The target was a zinc-ribbon domain-containing protein from Treponema, possibly a single domain of a longer chain. Zinc ribbons are small folds held together by a bound zinc ion. The binder was a minibinder of 72 residues, built mainly from two helices.

Target sequence: MMTNVCSGCGREIEKNFVYCPWCGIQLIRKESREYQNLFFEQVERKRRTEQEQKLQNVGKQLDELEKELDVLVLCAELAR

Starting binder sequence: SPPSPSEEERQIRKAIALEKVIAETEELQRVVAEIRAMVEGGIDMDKARRMLAASIADQKRLVADLNAVKAN

Folding the sequences together gives this model.
């Protein structure tokens, strides 16, 4: 049974619903739990993806800093 | 399902460590920019290079550690 459930709150589901509106998850017991798990998994996956991107970006920045430092040393030697 | 308490603590520690690496890397970027400006003045680059190279290597190792433990 497919449902369009709210989330956060403030969002109210019409009748014909099978869900709770106020926290997004109400009661169609098993289905509520499955929706909750899916939501948590999506949030977690998004967080993991963002963290992975930050790690890759800072690693790239460090590689570029290392190359820039080498260039600066060379420039300083040539200017002598 | 929600992560266990110990798993949640691990995630918080990883996020804090990542933010520290990001902040230190930004500081290194500022220091390198200052050294670039001083190169024209004949600064002794050998000491500055050793200190910066060591700090960059430390941050790269921390990034590698964070990549290794993010799976669990």
């Amino acid at each position: 049974m497919m449902t369009n459930v709210c989330s956060g709150c403030g969002r109210e589901i019409e009748k014909n619903f099978v869900y709770c509106p106020w926290c997004g998850i109400q009661l169609i017991r098993k289905e509520s739990r499955e929706y909750q798990n899916l939501f948590f998994e999506q949030v977690e996956r998004k967080r993991r993806t963002e963290q992975e991107q930050k790690l890759q970006n800072v690693g790239k920045q460090l590689d570029e800093l290392e190359k820039e430092l080498d260039v600066l040393v060379l420039c300083a030697e040539l200017a002598r | 399902s929600p992560p266990s308490p110990s798993e949640e603590e691990r995630q918080i520690r990883k996020a804090i460590a990542l933010e520290k690496v990001i902040a230190e890397t930004e500081e290194l970027q500022r220091v390198v920019a200052e050294i670039r400006a001083m190169v024209e003045g004949g600064i002794d680059m050998d000491k500055a290079r050793r200190m910066l190279a060591a700090s960059i290597a430390d941050q790269k190792r921390l990034v590698a550690d964070l990549n290794a433990v993010k799976a669990n």

No binding was measured here; structures and outcomes alike came out of a structure prediction model.

The site lay along the target's helical stretch, from about Asn37 to the chain's end at Arg80. It mixed greasy residues (Leu55, Val58, Leu62, Leu65, Leu69, Leu72, Val73) with charged ones (Glu44, Arg47, Lys54, Asp63, Glu66, Glu68). In the starting model, binder helix 1 ran beside it with Leu18, Ile22, Thr25 and Val32 against the greasy residues, while binder Glu19 and Arg36 made salt bridges to target Lys54 and Glu68. Binder helix 2 added Arg49, Leu52, Ile56 and Gln59. Each mutant below was compared with the reference, meaning the best design so far, which at first was the starting design.

## Mutant 1: L28E

Here's my read on L28E: probably a loss in predicted affinity. The reference stayed as it was. Leu28 sat in the middle of binder helix 1, in only light contact with target Leu65. With Glu28 the model no longer settled on a trustworthy pose, so no new contact could be read. The likely reason is that a negative charge was a poor match for a greasy neighbor such as Leu65.

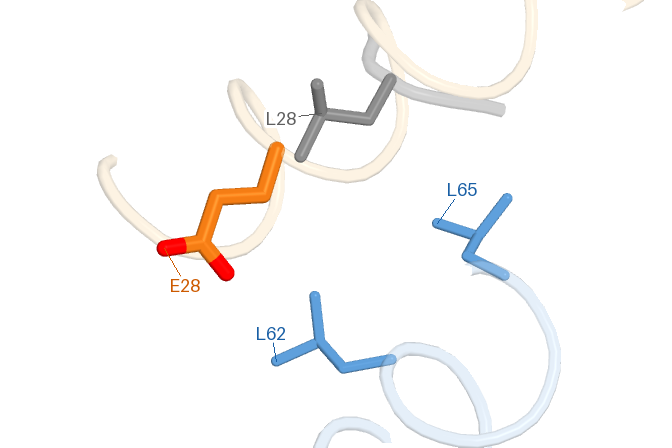
Close-up of L28E laid onto the earlier design's pose, with the old side chain in gray, the new one in orange and target residues Leu62 and Leu65 in blue. Only one of the repeated predictions is pictured each time, with dashes for its possible hydrogen bonds; a bond that most other predictions lack is treated as absent in the text.

## Mutant 2: L28P/L52I

Applied to the reference, L28P/L52I was predicted to disfavor binding, and neither mutation was kept. Leu28 was the same mid-helix residue near target Leu65; Leu52, in binder helix 2, rested against target Leu69. The model gave no reliable placement for the double mutant, so the new contacts of Pro28 and Ile52 were unknown. Proline tends to break helices, which makes L28P the likelier culprit, but the pair alone could not separate the two.

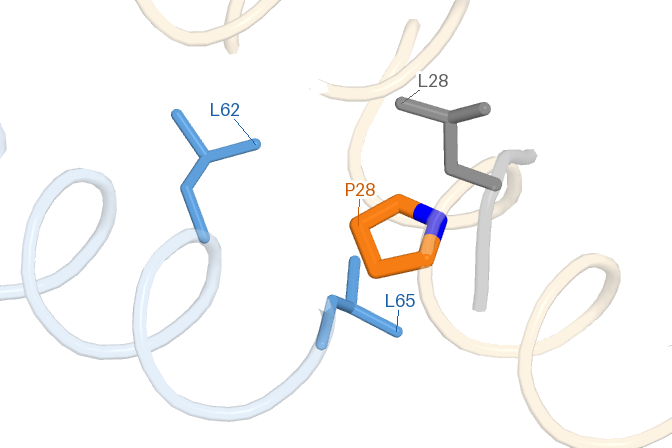
Close-up of L28P laid onto the earlier design's pose, with target residues Leu62 and Leu65 drawn.

## Mutant 3: L18F

The affinity predicted for L18F trailed that of the reference, which was left unchanged. Leu18, in the first half of binder helix 1, lay against target Gln51, Lys54 and Leu55. Once it became phenylalanine, the model could not place the binder with confidence. Phe18 was still greasy, so lost hydrophobic character does not explain the drop; its larger, flat ring was perhaps too big for the space that leucine had filled.

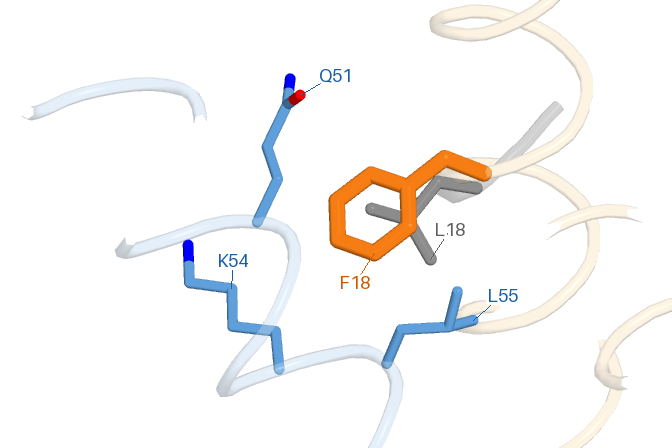
Close-up of L18F, with target residues Gln51, Lys54 and Leu55 drawn.

## Mutant 4: L18F/L66I

The binder bearing L18F/L66I was predicted to stick to the target worse than the reference, so both mutations were dropped. Leu18 and Leu66, the latter near the end of binder helix 2, had both touched target Leu55. Again no dependable pose emerged. L18F had already been unfavorable by itself, and adding Ile66 did not rescue it. What L66I would do alone was left open.

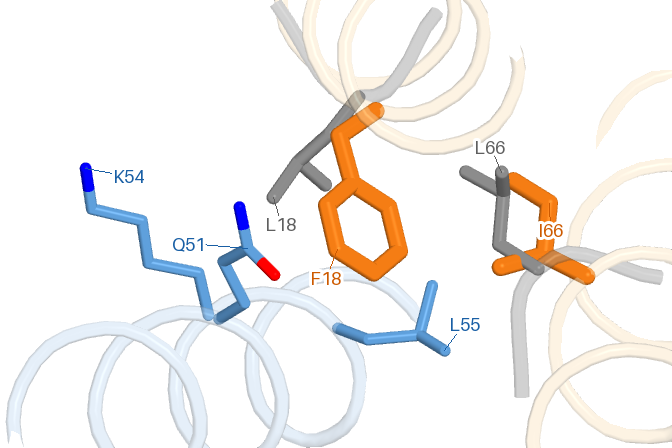
Close-up of L18F/L66I, with target residues Gln51, Lys54 and Leu55 drawn.

## Mutant 5: P3D

Substitution set P3D; predicted standing against the reference: matches it. The reference kept Pro3. This proline, in the loop ahead of binder helix 1, had only a marginal contact with target Glu44. Asp3 had no lasting contact with the target, and neighboring Pro2 also lost its place against target Phe40. Since the predicted standing hardly moved, these loop contacts probably contributed little.

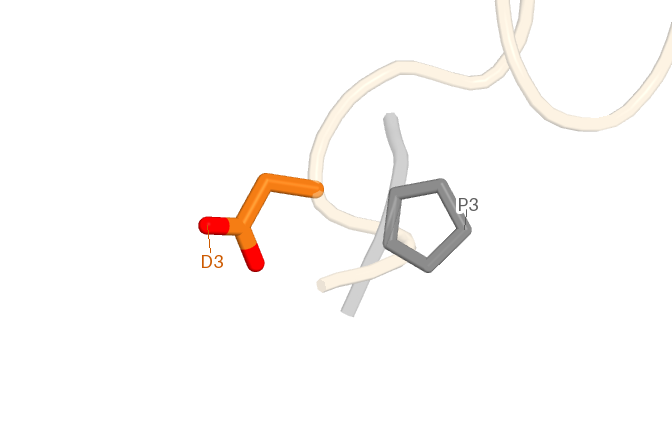
Close-up of P3D with the old binder laid onto the new pose, where no target residue is close enough to be drawn.

## Mutant 6: L52I

Here's my read on L52I: probably a gain in predicted affinity. Ile52 was carried forward into a new reference. Both the old leucine and the new isoleucine rested against target Leu69 from binder helix 2. Around them, binder Arg49 gained contact with target Leu72, and binder Ile56 gained contact with Leu69. Isoleucine is as greasy as leucine but branched nearer the backbone, which may have suited this spot slightly better. The result also pointed back to L28P as the harmful half of the earlier pair.

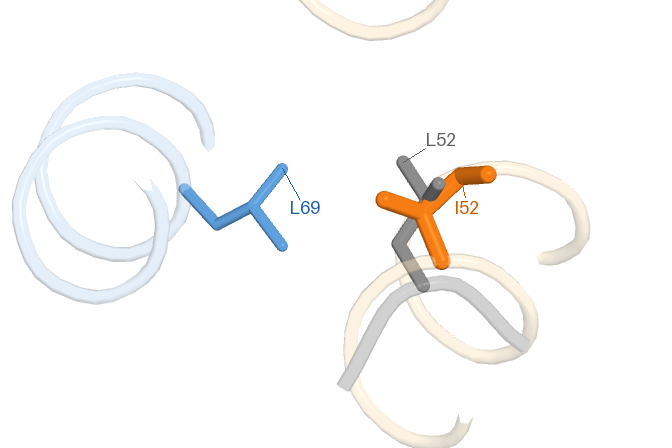
Close-up of L52I, with target residue Leu69 drawn.

## Mutant 7: V21I

Applied to the reference, V21I was predicted to be binding-neutral, and Val21 was retained. This residue of binder helix 1 touched target Val58 before the mutation and after it. Isoleucine is only a little larger than valine and equally greasy, so the surface offered to Val58 was probably much the same.

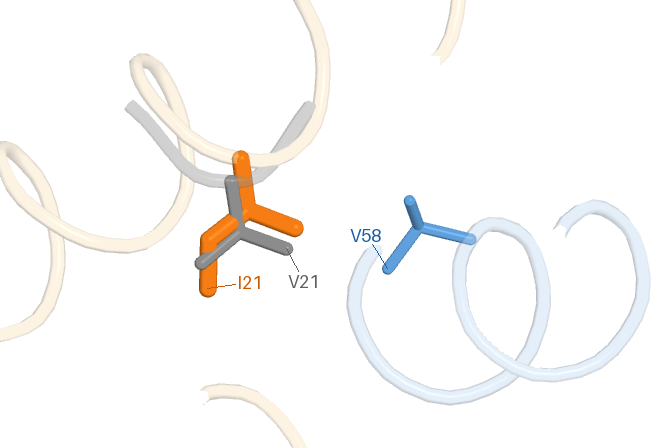
Close-up of V21I, with target residue Val58 drawn.

## Mutant 8: R49K

The affinity predicted for R49K trailed that of the reference, which kept its arginine. Arg49, in binder helix 2, lay against target Leu72 and Val73; Lys49 lay against Leu69 and Val73 instead. Binder Met45 picked up Val73, but binder Ile56 lost both Leu62 and Leu69, and binder Gln11 lost its hydrogen bond to target Arg47. The positive charge was the same in both versions, so charge alone does not explain the drop. Arginine's broader head group was possibly the better fit.

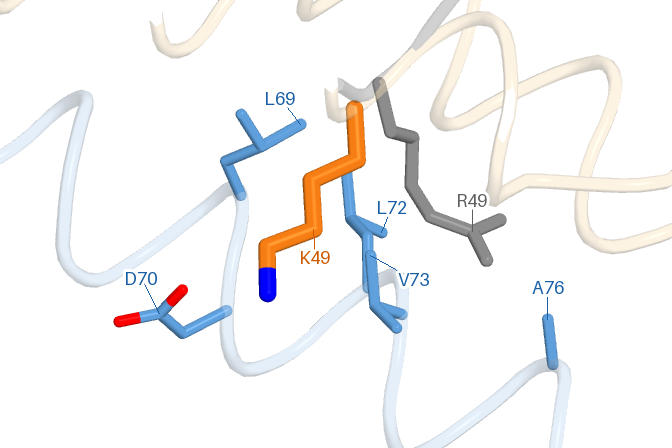
Close-up of R49K, with target residues Leu69, Asp70, Leu72, Val73 and Ala76 drawn.

## Mutant 9: A15V

The binder bearing A15V was predicted to stick to the target worse than the reference, and Ala15 stayed. In binder helix 1, this residue grazed target Gln51, and Val15 did no more than that. The losses lay elsewhere: Gln11 to target Arg47, Val39 to Cys75, and Arg49 to Leu72. The extra bulk of valine perhaps nudged the helix without winning anything in return.

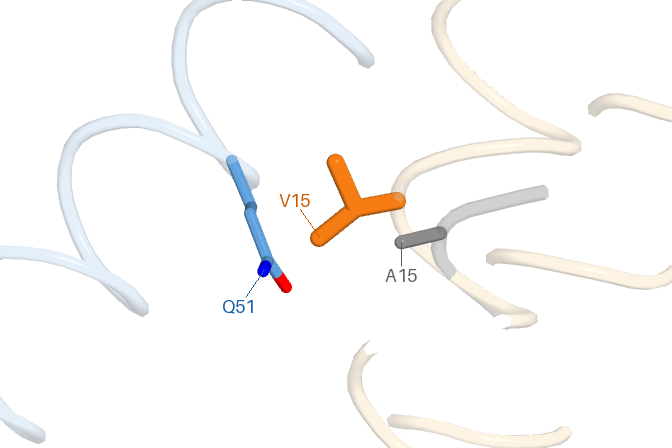
Close-up of A15V, with target residue Gln51 drawn.

## Mutant 10: E19D/D44E

Substitution set E19D/D44E; predicted standing against the reference: matches it. Neither mutation was carried forward. Glu19, in binder helix 1, had a salt bridge with target Lys54; the shorter Asp19 came only marginally close to it. In the loop between the binder's helices, residue 44 held its salt bridge with target Arg80 as either acid, and binder Asp46 added another. Binder Val39 lost Cys75 and Ala76, and Ile56 lost Leu62. Both positions kept their negative charge, which may be why the overall effect was small, though the pair hides what each mutation did.

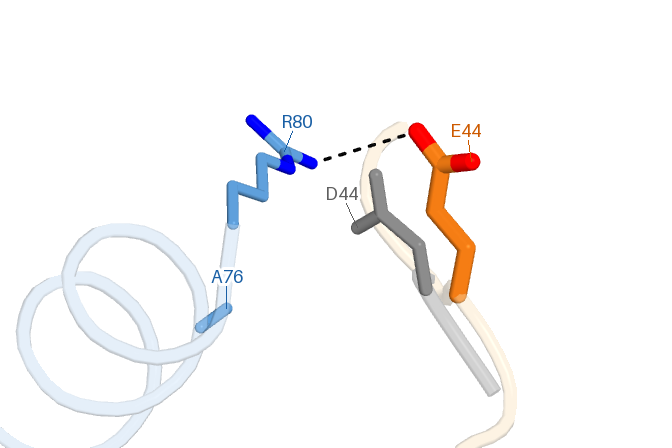
Close-up of D44E, with target residues Ala76 and Arg80 drawn.

## Mutant 11: E19Q

Here's my read on E19Q: probably a loss in predicted affinity. The reference kept Glu19. Its salt bridge with target Lys54 disappeared, and Gln19 found no lasting contact in its place. Glutamine is similar in size but uncharged, so the missing attraction to Lys54 is the likely cause. Binder Val39 also lost Cys75 and Ala76, but the same losses had accompanied the neutral E19D/D44E, so they are a weaker explanation.

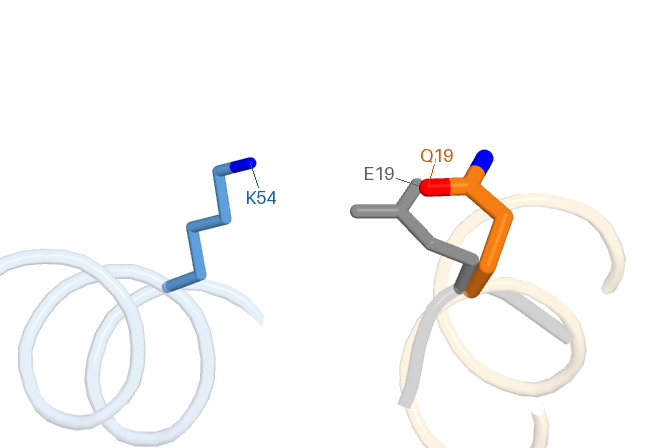
Close-up of E19Q, with target residue Lys54 drawn.

## Mutant 12: Q59R

Applied to the reference, Q59R was predicted to disfavor binding, so Gln59 remained. Toward the end of binder helix 2, Gln59 lay against target Leu62, and Arg59 did the same. No salt bridge formed, although target Asp63 and Glu66 sit close by in sequence. Binder Val21 meanwhile lost Val58, Arg49 lost Leu72 and Ile56 lost Leu62. The new charge probably brought a cost without finding a partner to repay it.

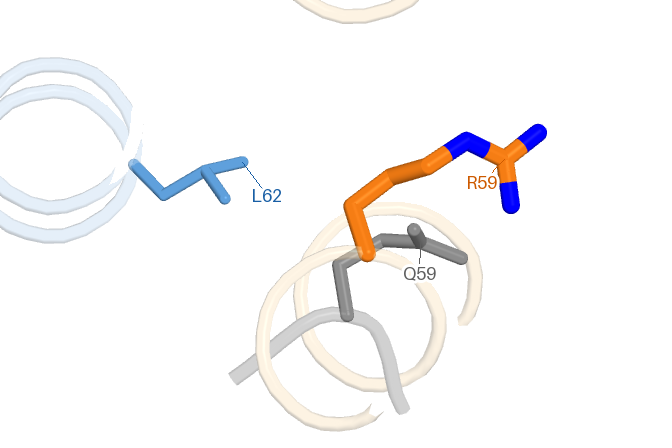
Close-up of Q59R, with target residue Leu62 drawn.

## Mutant 13: N67L

The affinity predicted for N67L trailed that of the reference, and Asn67 was kept. Near the end of binder helix 2, Asn67 rested against target Leu55. With Leu67 the model offered no pose worth trusting. A greasy side chain would ordinarily suit a leucine neighbor, so the contacts do not explain this result.

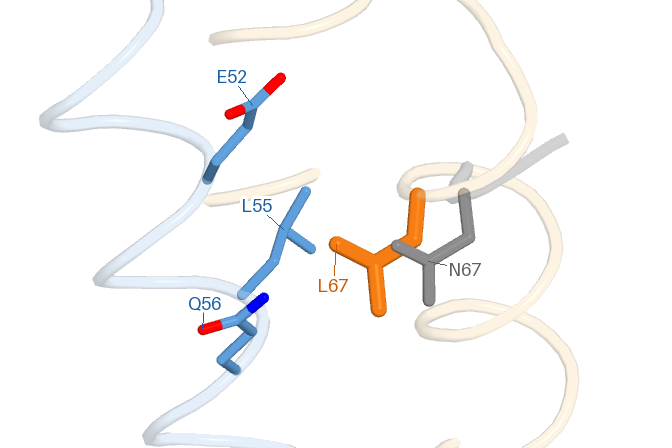
Close-up of N67L, with target residues Glu52, Leu55 and Gln56 drawn.

## Mutant 14: Q11R

The binder bearing Q11R was predicted to stick to the target better than the reference. Arg11 joined Ile52 in the new reference. At the start of binder helix 1, Gln11 had a hydrogen bond to target Arg47. Arg11 instead formed a salt bridge with target Glu44, while sitting uncomfortably close to the like charges of Arg47 and Arg48. Binder Val39 lost Cys75. The attraction to Glu44 probably outweighed the repulsion from the two arginines.

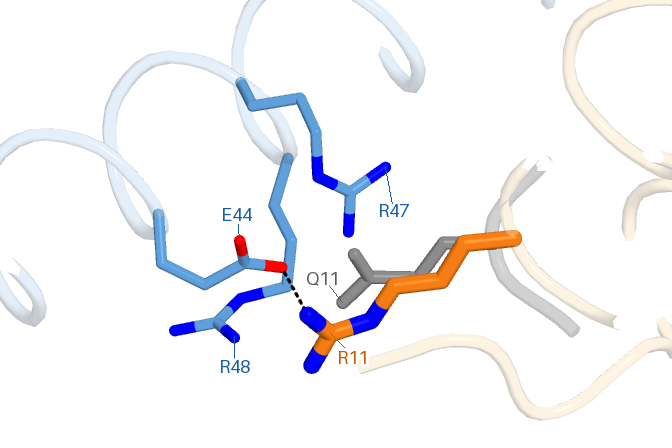
Close-up of Q11R, with target residues Glu44, Arg47 and Arg48 drawn.

## Mutant 15: R36Y/L66V

Substitution set R36Y/L66V; predicted standing against the reference: underperforms it by a wide margin. Both mutations were discarded. Arg36, in binder helix 1, had paired with target Glu68 and lain against Leu72; Leu66 in helix 2 had touched Leu55. No believable pose came back. Tyrosine cannot supply arginine's positive charge opposite Glu68, which may have hurt, but L66V changed at the same time and the blame cannot be divided.

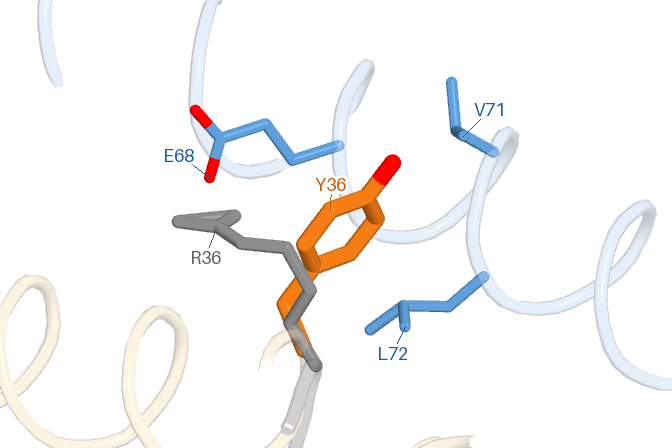
Close-up of R36Y, with target residues Glu68, Val71 and Leu72 drawn.

## Mutant 16: Q59R

Here's my read on Q59R, now tried alongside Arg11: probably a loss in predicted affinity. Gln59 stayed in the reference. Arg59 again lay against target Leu62 and again formed no salt bridge. There were gains elsewhere: binder Arg36 touched Glu68, Asp46 paired with Arg80, and Arg49 reached Leu69. Arg11 also moved away from the like charge of Arg48. Against that, Val21 lost Val58 and Val32 lost Leu69. As before, an unpaired charge at position 59 is the simplest reading.

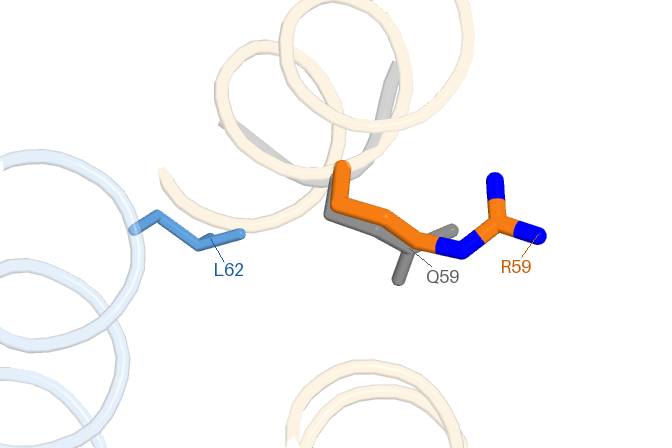
Close-up of Q59R, with target residue Leu62 drawn.

## Mutant 17: V39I

Applied to the reference, V39I was predicted to be binding-neutral, and Val39 was retained. Near the end of binder helix 1, the residue touched target Leu72 in both versions. Binder Lys60 gained contact with Glu66, and Arg11 was no longer close to Arg48. One small greasy side chain had replaced another, so little change was to be expected.

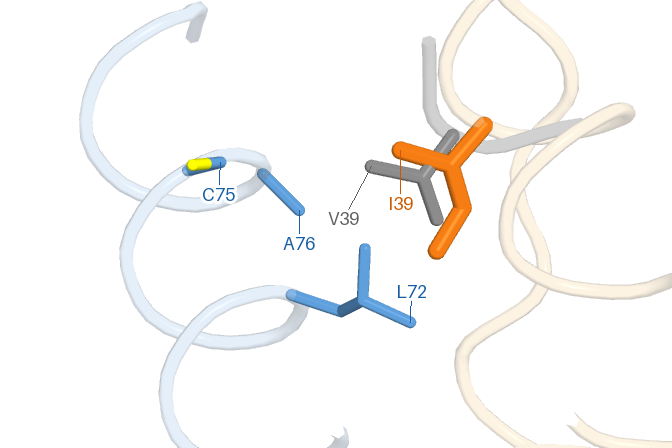
Close-up of V39I, with target residues Leu72, Cys75 and Ala76 drawn.

## Mutant 18: A53D/Q59R

The affinity predicted for A53D/Q59R exceeded that of the reference by a large margin. Both mutations were carried forward, joining Ile52 and Arg11. Ala53, in binder helix 2, had grazed target Leu69; Asp53 had no lasting contact with the target. Arg59 now did far more than Gln59 had against Leu62. Its side chain hydrogen-bonded to the backbone of Leu62, lay against Leu62, Leu65 and Glu66, and made salt bridges with Asp63 and Glu66.

Binder Leu28, Ile35 and Met45 gained contact with Leu65, Leu72 and Ala76, while Val21 lost Val58 and Asp44 lost its salt bridge with Arg80. The paired charges at position 59 probably account for much of the gain. Yet Q59R alone had been unfavorable on this same reference, so Asp53 mattered to the result. How it helped is not visible in the contacts, and A53D was never tried alone.

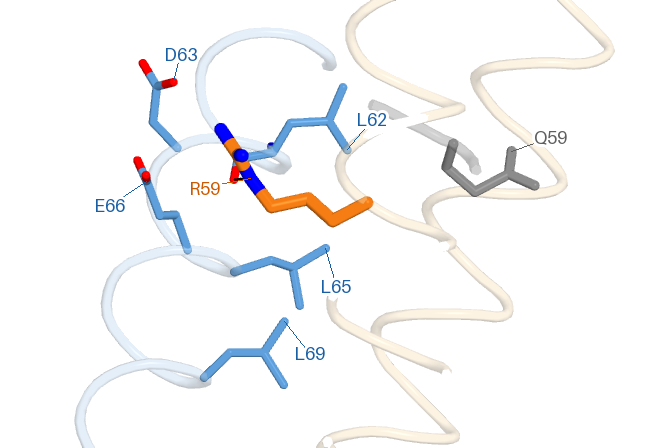
Close-up of Q59R with the old binder laid onto the new pose, with target residues Leu62, Asp63, Leu65, Glu66 and Leu69 drawn.

## Mutant 19: R59M

The binder bearing R59M was predicted to stick to the target far worse than the reference, which kept Arg59. Met59 still touched target Leu62, but the hydrogen bond and both salt bridges were gone, and the whole pose shifted. Binder Leu28, Val32 and Ile35 lost Leu65, Leu69 and Leu72. Some contacts appeared in exchange, at Val21, Arg36 and Arg49, without making up the difference. Methionine is greasy and uncharged, so it probably could not replace arginine beside Asp63 and Glu66.

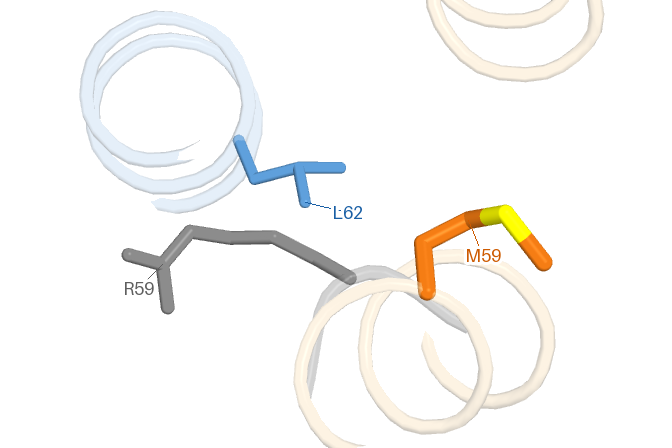
Close-up of R59M with the old binder laid onto the new pose, with target residue Leu62 drawn.

## Final reference

The best design overall carried Q11R/L52I/A53D/Q59R. It was predicted to bind far better than the starting design, with a confidently modelled interface.

Final binder sequence: SPPSPSEEERRIRKAIALEKVIAETEELQRVVAEIRAMVEGGIDMDKARRMIDASIADRKRLVADLNAVKAN

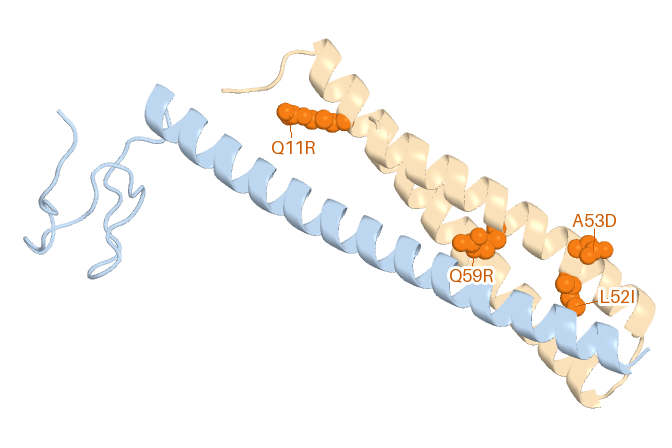
The whole final complex, with the target in pale blue, the binder in pale orange and the side chains that differ from the start shown as orange spheres.

## What this target wants from a binder

The predictions favored a greasy core flanked by well-placed charges. In binder helix 1, Leu18, Ile22, Thr25, Leu28, Val32 and Ile35 covered target residues from Lys54 to Leu72. Position 18 favored leucine over the bulkier phenylalanine. Position 28 favored leucine over glutamate, and probably over proline, since Ile52, proline's partner in that mutant, was favorable alone. Positions 21 and 39 accepted valine or isoleucine equally. Position 15 was better left as alanine.

In helix 2, isoleucine was favored over leucine at position 52, and arginine over lysine at position 49. Asparagine was favored over leucine at position 67, for reasons the contacts do not show.

Charges paid when they met an opposite partner. Arginine at position 11 suited Glu44, despite the arginines nearby. An acid at position 19 suited Lys54: glutamine was unfavorable there, while aspartate was tolerated in a pair with D44E. Arginine at position 59 suited Asp63 and Glu66, but only in the company of Asp53. Without Asp53 it was unfavorable twice, and methionine in its place was strongly unfavorable.

Some questions stayed open. Arg36 may matter for Glu68 and Leu72, but it was changed only together with Leu66, and Leu66 was never changed alone. The loop at position 3 seemed to matter little. The predictions advise against unpaired charges, charge beside the greasy stretch, and extra bulk where helix 1 lies close to the target.